# Reading the interface between a minibinder and an Actinoplanes PIN domain

The surface covered by this binder is a patchwork of helix, strand and loop, where hydrophobic side chains lie beside polar and charged ones. It belongs to a PIN domain-containing protein from Actinoplanes, and the binder is a helical miniprotein of 88 residues.

Target sequence: MIQVRPHILDASALVELFSGHPRLMRLLDDADAGDRFVIVPTLAIAEAQAVLNARQSHWDRILGVRSLLTIDLSPHVAVEIGRLAAPRLARHPVRPPLAGPLMTAQVLHEAQMLNGVIVTRVPEPYDGHDVAVQTI

Starting binder: MSEFFRLLFKFYVDLRKNDLFDPEFLKLFRQLMQAAENGADKDDLDKAEEFAEKLYKKLKKSPKVSPELLEIARELLEFVKEEKEENQ

Co-folded model of the target and the binder:
């Protein structure tokens, strides 16, 4: 059976990938072989890097994997991401790490558009939305 | 079949670089993706061709579309036509 739903990594998943999480390392190997599709929204990269402080060469190697694609935040989508994030920004004076409202809104938006599976250690921001979530 | 989905996701990424956020266009893209996921049923392939053709024609009319994006759209349409022929 061909399951072609892309795996969409949020910031928490990226941090776990850099830590050598076995399932994420396998996912990356499968993507490099062309057998799986991985999507990484650029706000997830930014939030993960703020924690990781990783070398650019390490990022370049990971992001250069075949069948891994990054998605930027275009101006039109940025407005939509802001709308999606607004309730959480207004209601949470203390923000948990690696679950930022703008980053998770971009992840959610892309998962909805691509019928993807969100890969995350912090699933709560995605609760109540019609999206597939894989908690790691 | 995985080559088709690689083209499809690359198309989406390039679409986003061109900031082509048009509700009808995104609806056509999602319909194309969903029809392709449903498999080789003749009705699903007919729908996929319809959506891919509408998508290609809409992009061809847009002044913001890069030649590279338009070529990927054409390749997607050709792929669907070939799949229909093979699933006779």
């Amino acid at each position: 059976m061909i399951q072609v739903r892309p795996h969409i990594l949020d910031a928490s998943a990226l941090v776990e990938l850099f830590s050598g999480h076995p399932r994420l390392m396998r996912l990356l190997d499968d993507a490099d072989a062309g057998d799986r599709f991985v999507i990484v929204p650029t706000l997830a990269i930014a939030e993960a890097q703020a924690v990781l402080n990783a070398r650019q060469s390490h990022w370049d190697r990971i992001l250069g994997v075949r069948s891994l694609l990054t998605i930027d935040l275009s101006p039109h989508v940025a407005v939509e991401i802001g709308r999606l994030a607004a309730p959480r920004l207004a209601r949470h004076p203390v923000r948990p790490p690696l679950a930022g409202p703008l980053m998770t809104a971009q992840v959610l938006h892309e998962a909805q558009m691509l019928n993807g599976v969100i890969v995350t250690r912090v699933p709560e921001p995605y609760d109540g939305h019609d999206v597939a979530v894989q908690t790691i | 079949m995985s080559e088709f989905f690689r083209l499809l996701f690359k198309f989406y990424v390039d679409l986003r670089k061109n900031d082509l956020f048009d509700p009808e266009f995104l609806k056509l893209f999602r319909q194309l993706m969903q029809a392709a996921e449903n498999g080789a049923d003749k009705d699903d392939l007919d729908k996929a061709e319809e959506f891919a053709e509408k998508l290609y024609k809409k992009l061809k009319k847009s002044p913001k579309v890069s030649p590279e994006l338009l070529e990927i759209a054409r390749e997607l349409l050709e792929f669907v036509k070939e799949e229909k022929e093979e699933n006779q």

All structures here are computed, and so is every verdict on whether binding rises, falls or holds; nothing is measured.

Mutations are always in the binder. Each mutant is built on and compared with the parent, the best design up to that point.

## R6K + F21Y

In the binder's first helix, R6 sits near the like charge of target R66. Loop residue F21 rests against target H76 and V77. If this mutant were made, would it lose grip on the target?

Result: No, its predicted grip stays about the same, and the parent is kept.

K6 touches target F37 and is no longer close to R66, while Y21 keeps the old ring's contacts. Both substitutions are conservative, which may be why little changes.

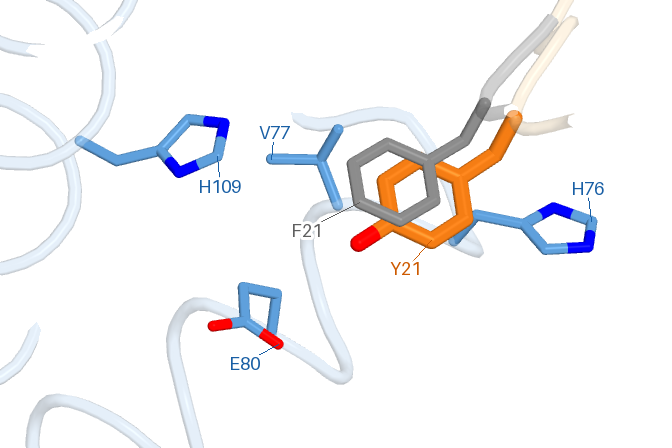
F21Y beside target H76, V77, E80 and H109, with the old side chain gray, the new one orange and target residues blue. The close-ups each come from a single predicted structure, whose polar contacts are dashed; the text follows the consensus of the predictions, so the two can differ.

## F5D + L26Q

F5, in helix 1, lies against target V4 and F37. L26, in helix 2, has no consistent target contact. Is this mutant predicted to bind less or more avidly than the parent?

Result: More avidly in the model, so it becomes the parent.

D5 touches target I2 and hydrogen-bonds to the backbone of target Q3, while Q26 only grazes the surface. Binder F4 now meets target M1 and I2, and binder L8 also reaches I2. Aspartate can accept hydrogen bonds from exposed backbone, so it may help secure the target's N-terminal tail, although this pair cannot separate the two mutations.

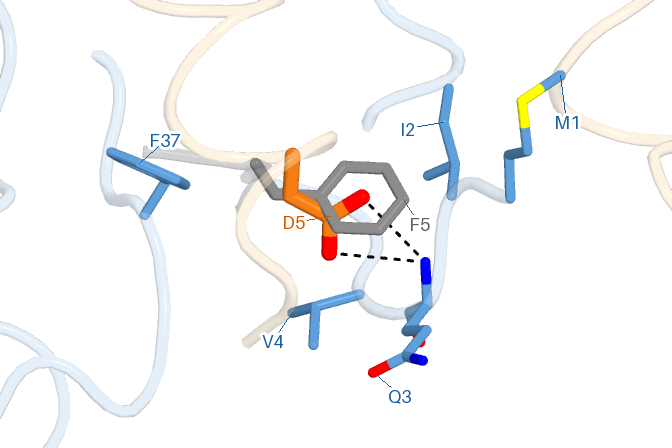
F5D with target M1, I2, Q3, V4 and F37.

## F25I

F25, in helix 2, makes no lasting contact with the target. So if we introduce F25I, does binding go down?

Result: No, predicted binding goes up, and F25I is carried forward.

I25 makes no lasting contact either. Elsewhere, binder V80 and E83 reach target M1, while binder F29 loses target M113 and binder R6 approaches target R66. Local contacts do not explain the gain; the smaller side chain may change how the binder's helices settle.

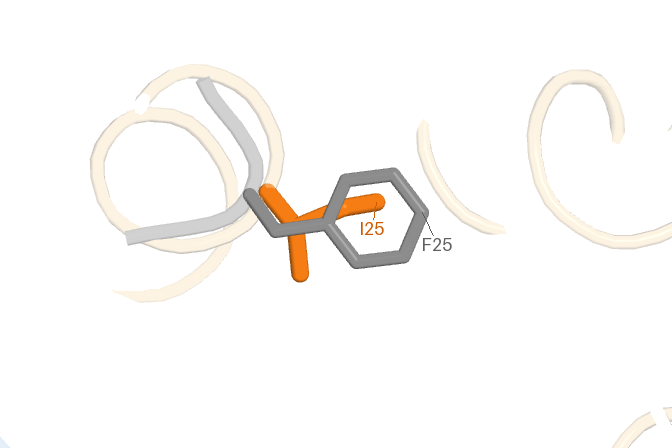
F25I, with no target residue near enough to be drawn.

## R6Y + Y12R

Both positions are in helix 1. R6 touches target F37 near R66. Y12 lies against target I71, M113 and L114 and hydrogen-bonds to E110. What would you predict for target engagement?

Result: Probably much weaker engagement, and the parent stays.

The model finds no reliable placement for the binder. Arginine could in principle pair with target E110, but it is probably a poor substitute for a ring among hydrophobic neighbors. R6Y may share the blame.

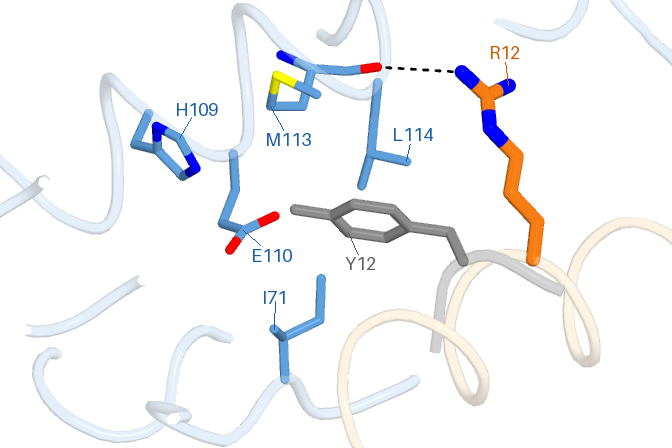
Y12R with target I71, H109, E110, M113 and L114.

## Q26W + E37D

In helix 2, Q26 now touches target M113, and E37 hydrogen-bonds to target N115. Would this mutant lose grip on the target?

Result: Yes, its predicted grip loosens, and neither mutation is kept.

W26 still touches M113, while the shorter D37 trades N115 for a salt bridge with target R5. Binder F4 loses target I2, and binder D19 loses a hydrogen bond to target H76. The new charge pair apparently cannot offset such losses.

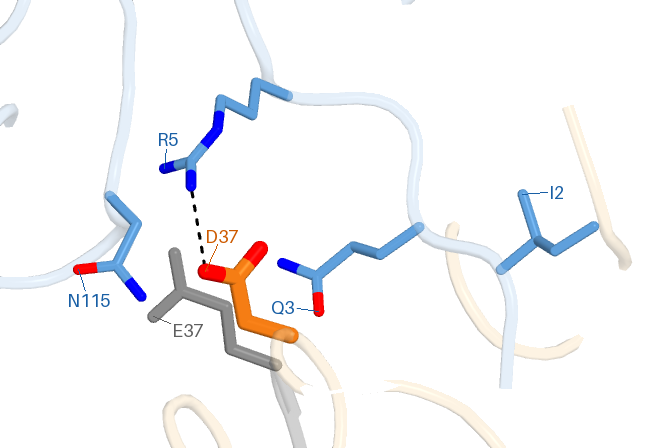
E37D with target I2, Q3, R5 and N115.

## F4R + F9S

These helix 1 rings cover different spots: F4 meets target M1 and I2, and F9 meets target P6, F37 and L114. Would you expect less or more avid binding than the parent's?

Result: Far less avid binding is predicted, so the parent stays.

No trustworthy complex emerges. Arginine brings charge to a hydrophobic contact, and serine is too small to replace a phenyl ring. Either could account for the loss.

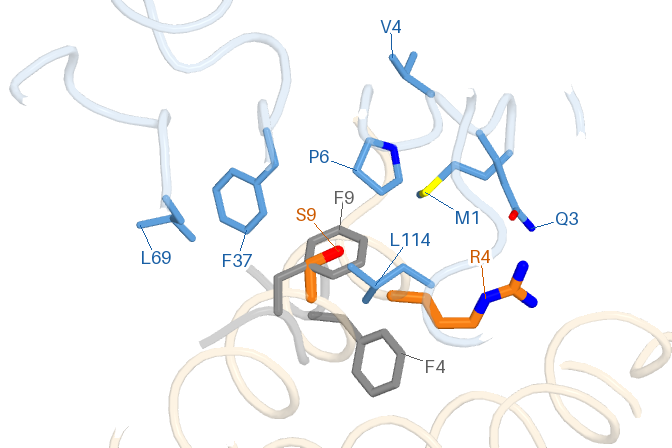
F9S and F4R with target M1, V4, P6, F37 and L114.

## R30K

R30, in helix 2, rests on target M113 and hydrogen-bonds to the backbone of target Q112. If we introduce R30K, does binding drop?

Result: No, predicted binding holds roughly steady, and the parent is unchanged.

K30 keeps M113 but gives up the hydrogen bond, and binder D5 loses its bond to the backbone of target V4. Lysine's long carbon chain seems sufficient here, suggesting that the Q112 bond adds little.

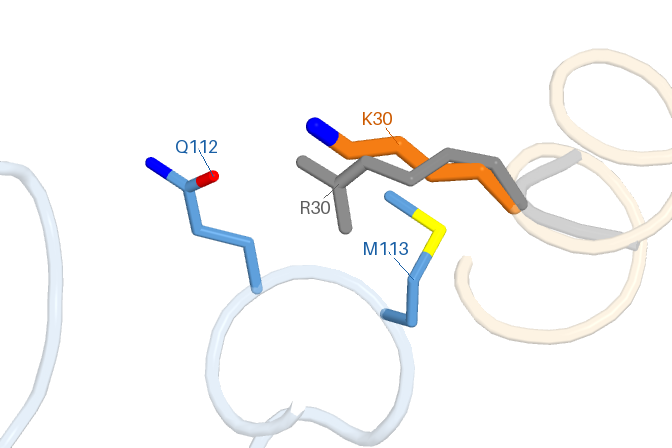
R30K with target Q112 and M113.

## Y12H + D22N

Y12 spans target I71, M113 and L114 while bonding to E110. D22, in the loop after helix 1, touches target H76. What consequence for engagement would you predict?

Result: Probably far weaker engagement, and both mutations are dropped.

The binder's position becomes uncertain. Histidine is shorter and more polar than tyrosine, so it may neither cover the patch nor reach E110. The cost of neutralizing D22 cannot be separated from this.

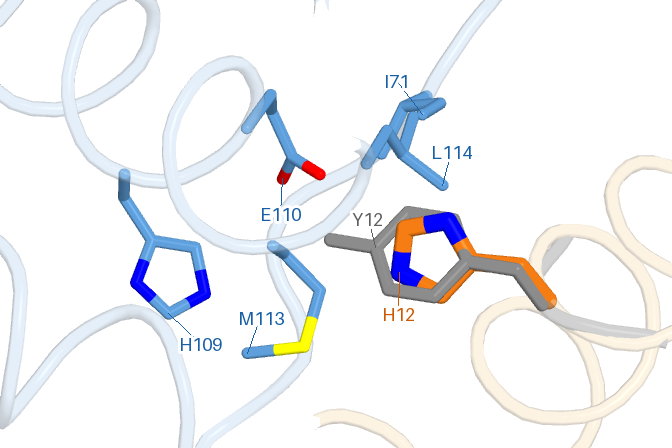
Y12H with target I71, H109, E110, M113 and L114.

## P23I

P23, at the start of helix 2, just brushes target H76. Would the P23I mutant lose its hold?

Result: No, its predicted hold is about the same, and the parent remains.

I23 has no persistent target contact. The position seems too peripheral for a larger hydrophobic side chain to help.

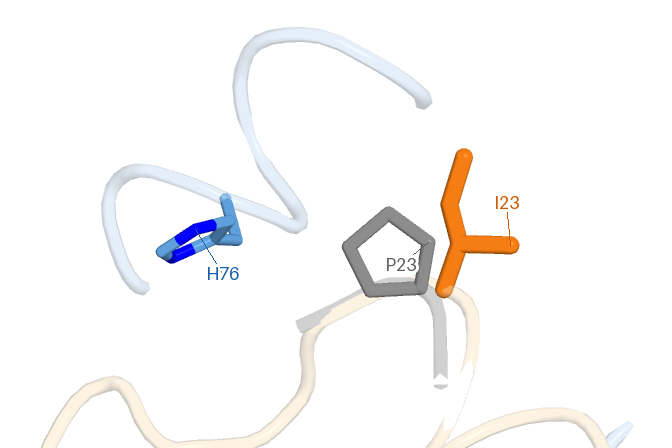
P23I beside target H76.

## V13Q + R30K

V13, in helix 1, touches target L69. R30 meets target M113 and the backbone of Q112. Is this mutant predicted to bind less or more avidly?

Result: More avidly by prediction, and both mutations pass into the new parent.

Q13 keeps L69, adds target I71 and hydrogen-bonds to the backbone of target T70. K30 retains M113. Binder F21 also gains target H109, and binder Q26 bonds to target E80. Because R30K alone changed little, V13Q is the likely contributor: glutamine can lie along hydrophobic side chains and offer its amide to the strand's backbone.

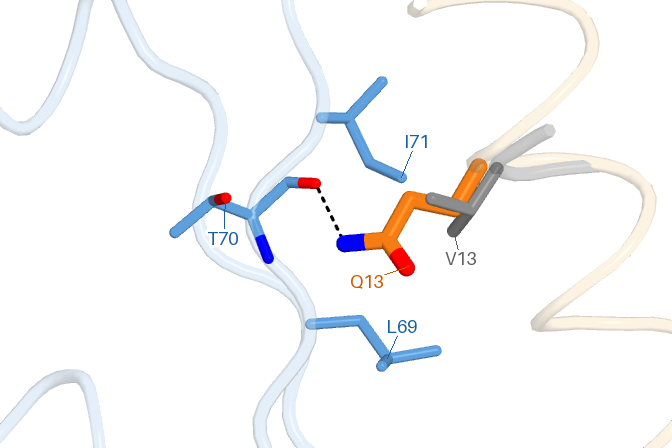
V13Q with target L69, T70 and I71.

## D5I

D5 touches target I2 and Q3 and hydrogen-bonds to the backbone of target Q3 and V4. So if we introduce D5I, does binding go down?

Result: Yes, predicted binding drops sharply, and D5 stays.

I5 lies against target V4 and F37, as the original phenylalanine did, and the backbone bonds vanish. The binder's own M1 also loses target V4, G34 and F37. This single mutation suggests that polar contact with the tail is worth more here than hydrophobic bulk.

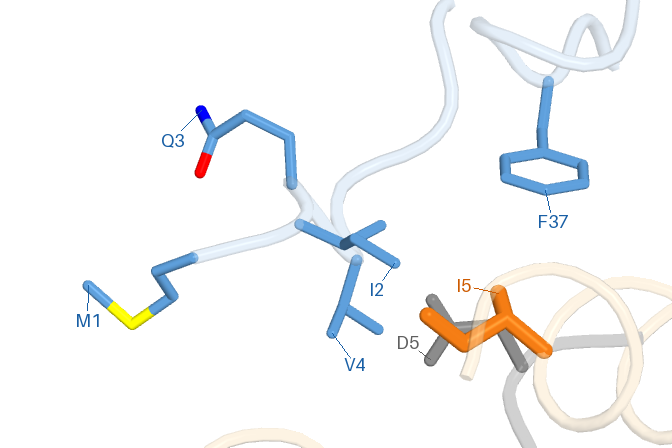
D5I with target M1, I2, Q3, V4 and F37.

## F9Y

F9 sits against target P6, F37 and L114. What would you predict for engagement once its ring carries a hydroxyl?

Result: Probably little change in engagement, and the parent keeps F9.

Y9 preserves those contacts and hydrogen-bonds to the backbone of target V4. The site appears to have room for the hydroxyl, but the new bond may only repay the cost of taking that group out of water.

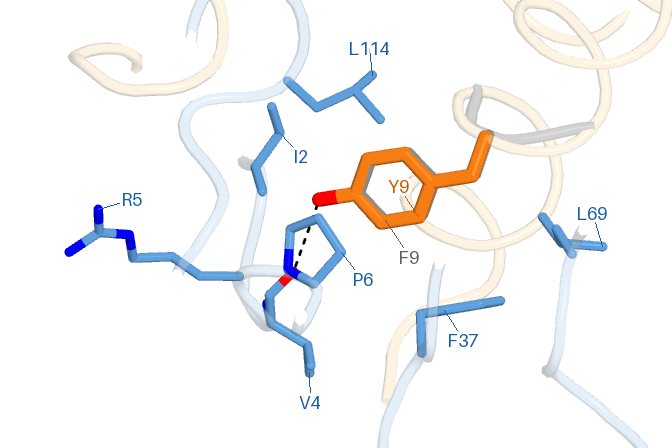
F9Y with target V4, P6, F37 and L114.

## D5I + F9L

D5 holds the backbone of target Q3 and V4, and F9 covers target P6, F37 and L114. Would this mutant lose grip?

Result: Yes, its predicted grip loosens, and it is set aside.

I5 touches target F37 without the backbone bonds, while L9 keeps the ring's partners. Binder F4 and L45 lose target M1. The decline is milder than with D5I alone, so leucine seems tolerable at position 9 in this setting, though the contacts do not explain the difference.

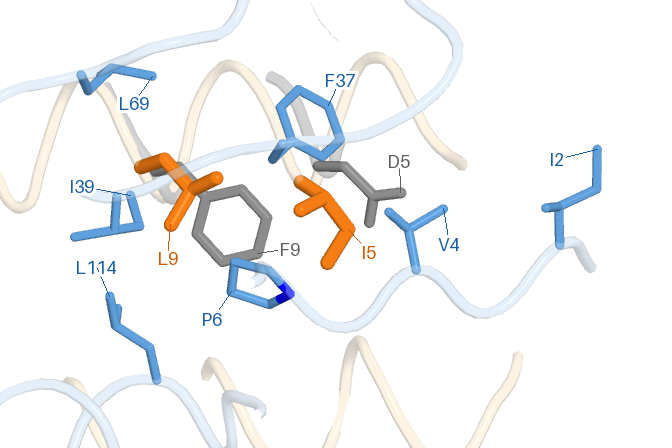
F9L and D5I with target I2, V4, P6, F37 and L114.

## F4H + R16A

F4 meets target M1 and I2. Further along helix 1, R16 lies against target I71 and V77, bonds to the backbone of D72 and forms a salt bridge with E110. Should we expect less or more avid binding?

Result: Much less avid binding is predicted, and the parent stands.

H4 has no stable contact, and A16 only skims target I71, D72 and S74. The mutant gives up both a hydrophobic contact and a polar network, and either loss could be serious.

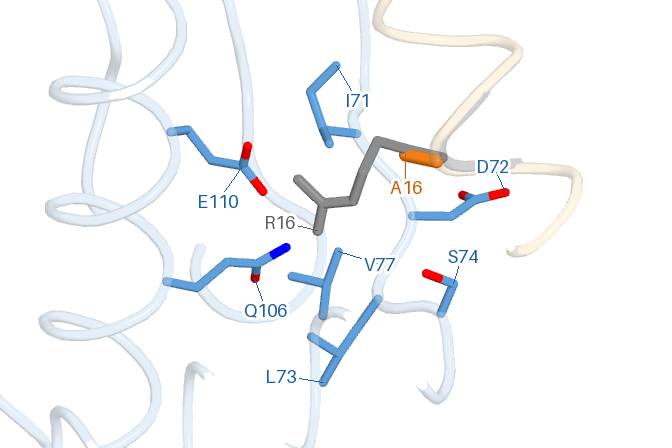
R16A with target I71, D72, S74, V77 and E110.

## D19I + A48F

Loop residue D19 nestles against target S74, P75 and H76, bonding to both the backbone and side chain of H76. A48, in helix 3, grazes target M1. If we introduce both mutations, does binding fall?

Result: Yes, predicted binding falls steeply, and neither is retained.

I19 makes no consistent contact. F48 reaches target M1, but binder E83 loses it. Aspartate suits the exposed backbone at the start of a target helix, and isoleucine cannot accept those hydrogen bonds. That is a plausible cause, though crowding by F48 remains possible.

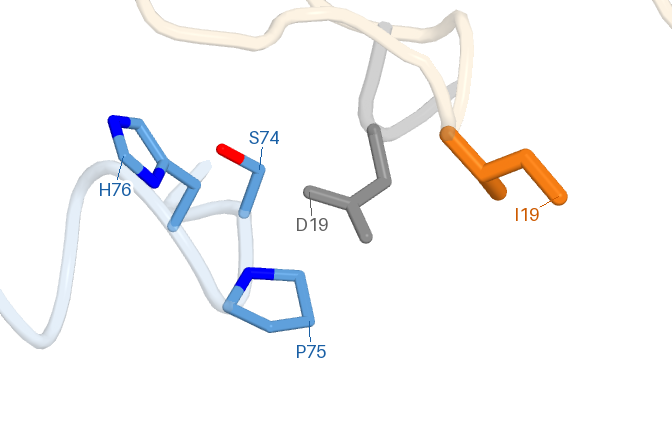
D19I with target S74, P75 and H76.

## R16Y + D22N

R16 links target E110 to the backbone of D72 while touching I71 and V77. D22 rests against target H76. What would you predict for engagement?

Result: Probably much weaker engagement, so the parent is kept.

Y16 retains I71 and V77 and hydrogen-bonds to E110, but the salt bridge and D72 bond are gone. N22 still touches H76, although binder D19 loses its bond to that residue's backbone. Arginine's charge and branched hydrogen-bonding tip may be hard to replace, but D22N is never tested alone.

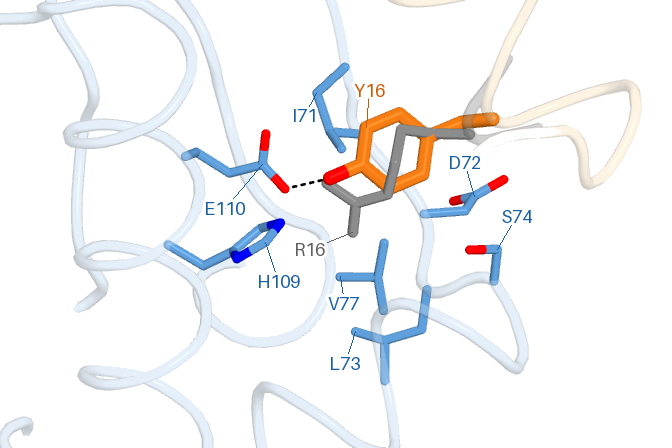
R16Y with target I71, D72, V77 and E110.

## F9H + Y12R

F9 covers target P6, F37 and L114, and Y12 covers target I71, E110, M113 and L114. Would this mutant lose grip on the target?

Result: Yes, its predicted grip loosens greatly, and the parent stays.

The model cannot place the binder with confidence. Both mutations make the face over target L114 more polar, which probably suits that hydrophobic surface poorly.

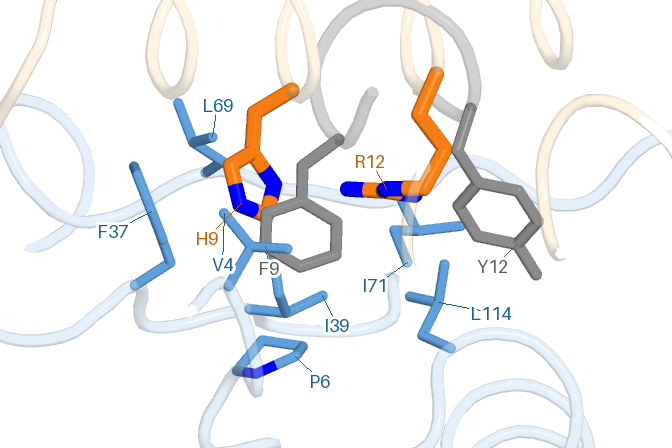
Y12R and F9H with target P6, F37, I71 and L114.

## F4V + Q26K

F4 touches target M1 and I2. Q26 touches target M113 and hydrogen-bonds to target E80. Is this mutant predicted to bind less or more avidly?

Result: Far less avidly in the model, and it is not adopted.

V4 in the binder keeps target M1 but loses I2. K26 keeps M113 and forms a salt bridge with E80, while binder L45 and E83 lose target M1. The smaller side chain at position 4 may loosen the tail, though K26 could also contribute.

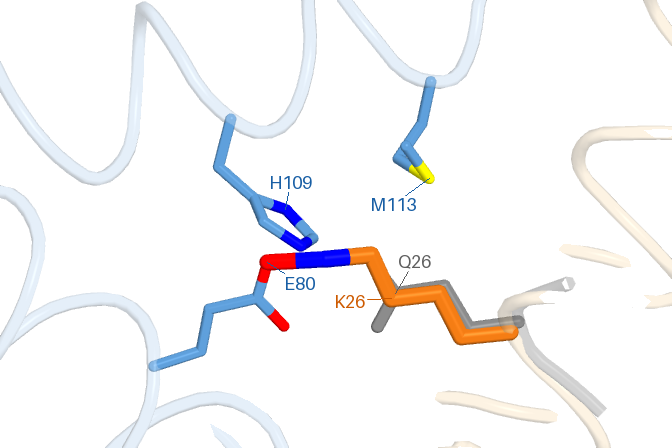
Q26K with target E80, H109 and M113.

## The resulting design

The best design carries F5D + V13Q + F25I + L26Q + R30K. Its interface is modelled with confidence, and it is predicted to bind far better than the starting binder.

Final binder: MSEFDRLLFKFYQDLRKNDLFDPEIQKLFKQLMQAAENGADKDDLDKAEEFAEKLYKKLKKSPKVSPELLEIARELLEFVKEEKEENQ

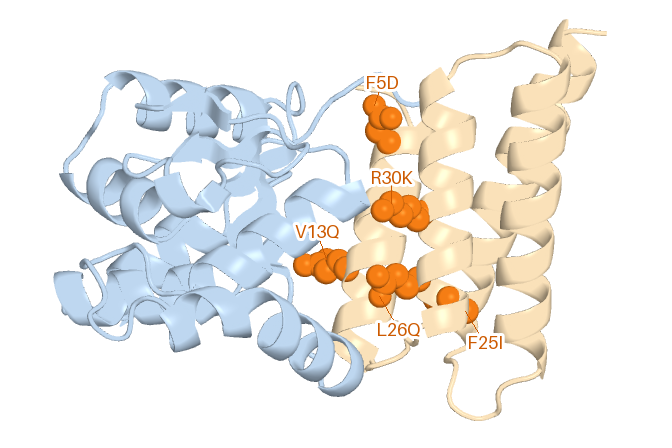
The whole final complex, with the target pale blue, the binder pale orange and side chains that differ from the start as orange spheres.

## What this target wants from a binder

The predictions favor a hydrophobic center on helix 1. Binder position 9 suits phenylalanine or tyrosine against target P6, F37 and L114. Position 12 suits tyrosine, which covers target I71, M113 and L114 while bonding to E110.

Around that center, they favor side chains that bond to target backbone: binder D5 at Q3 and V4, Q13 at T70, R16 at D72 and D19 at H76. R16 also pairs with target E110. Binder F4 helps hold target M1 and I2, and isoleucine is preferred to phenylalanine at binder position 25, away from the interface. Positions 23 and 30 tolerate the substitutions tried.

The predictions argue against hydrophobic residues at binder position 5. They also discourage replacing F4, Y12, R16 or D19, or making position 9 small or strongly polar, though that evidence comes from paired mutations. A new salt bridge or hydrogen bond does not by itself ensure better predicted binding, especially when existing contacts are lost with it.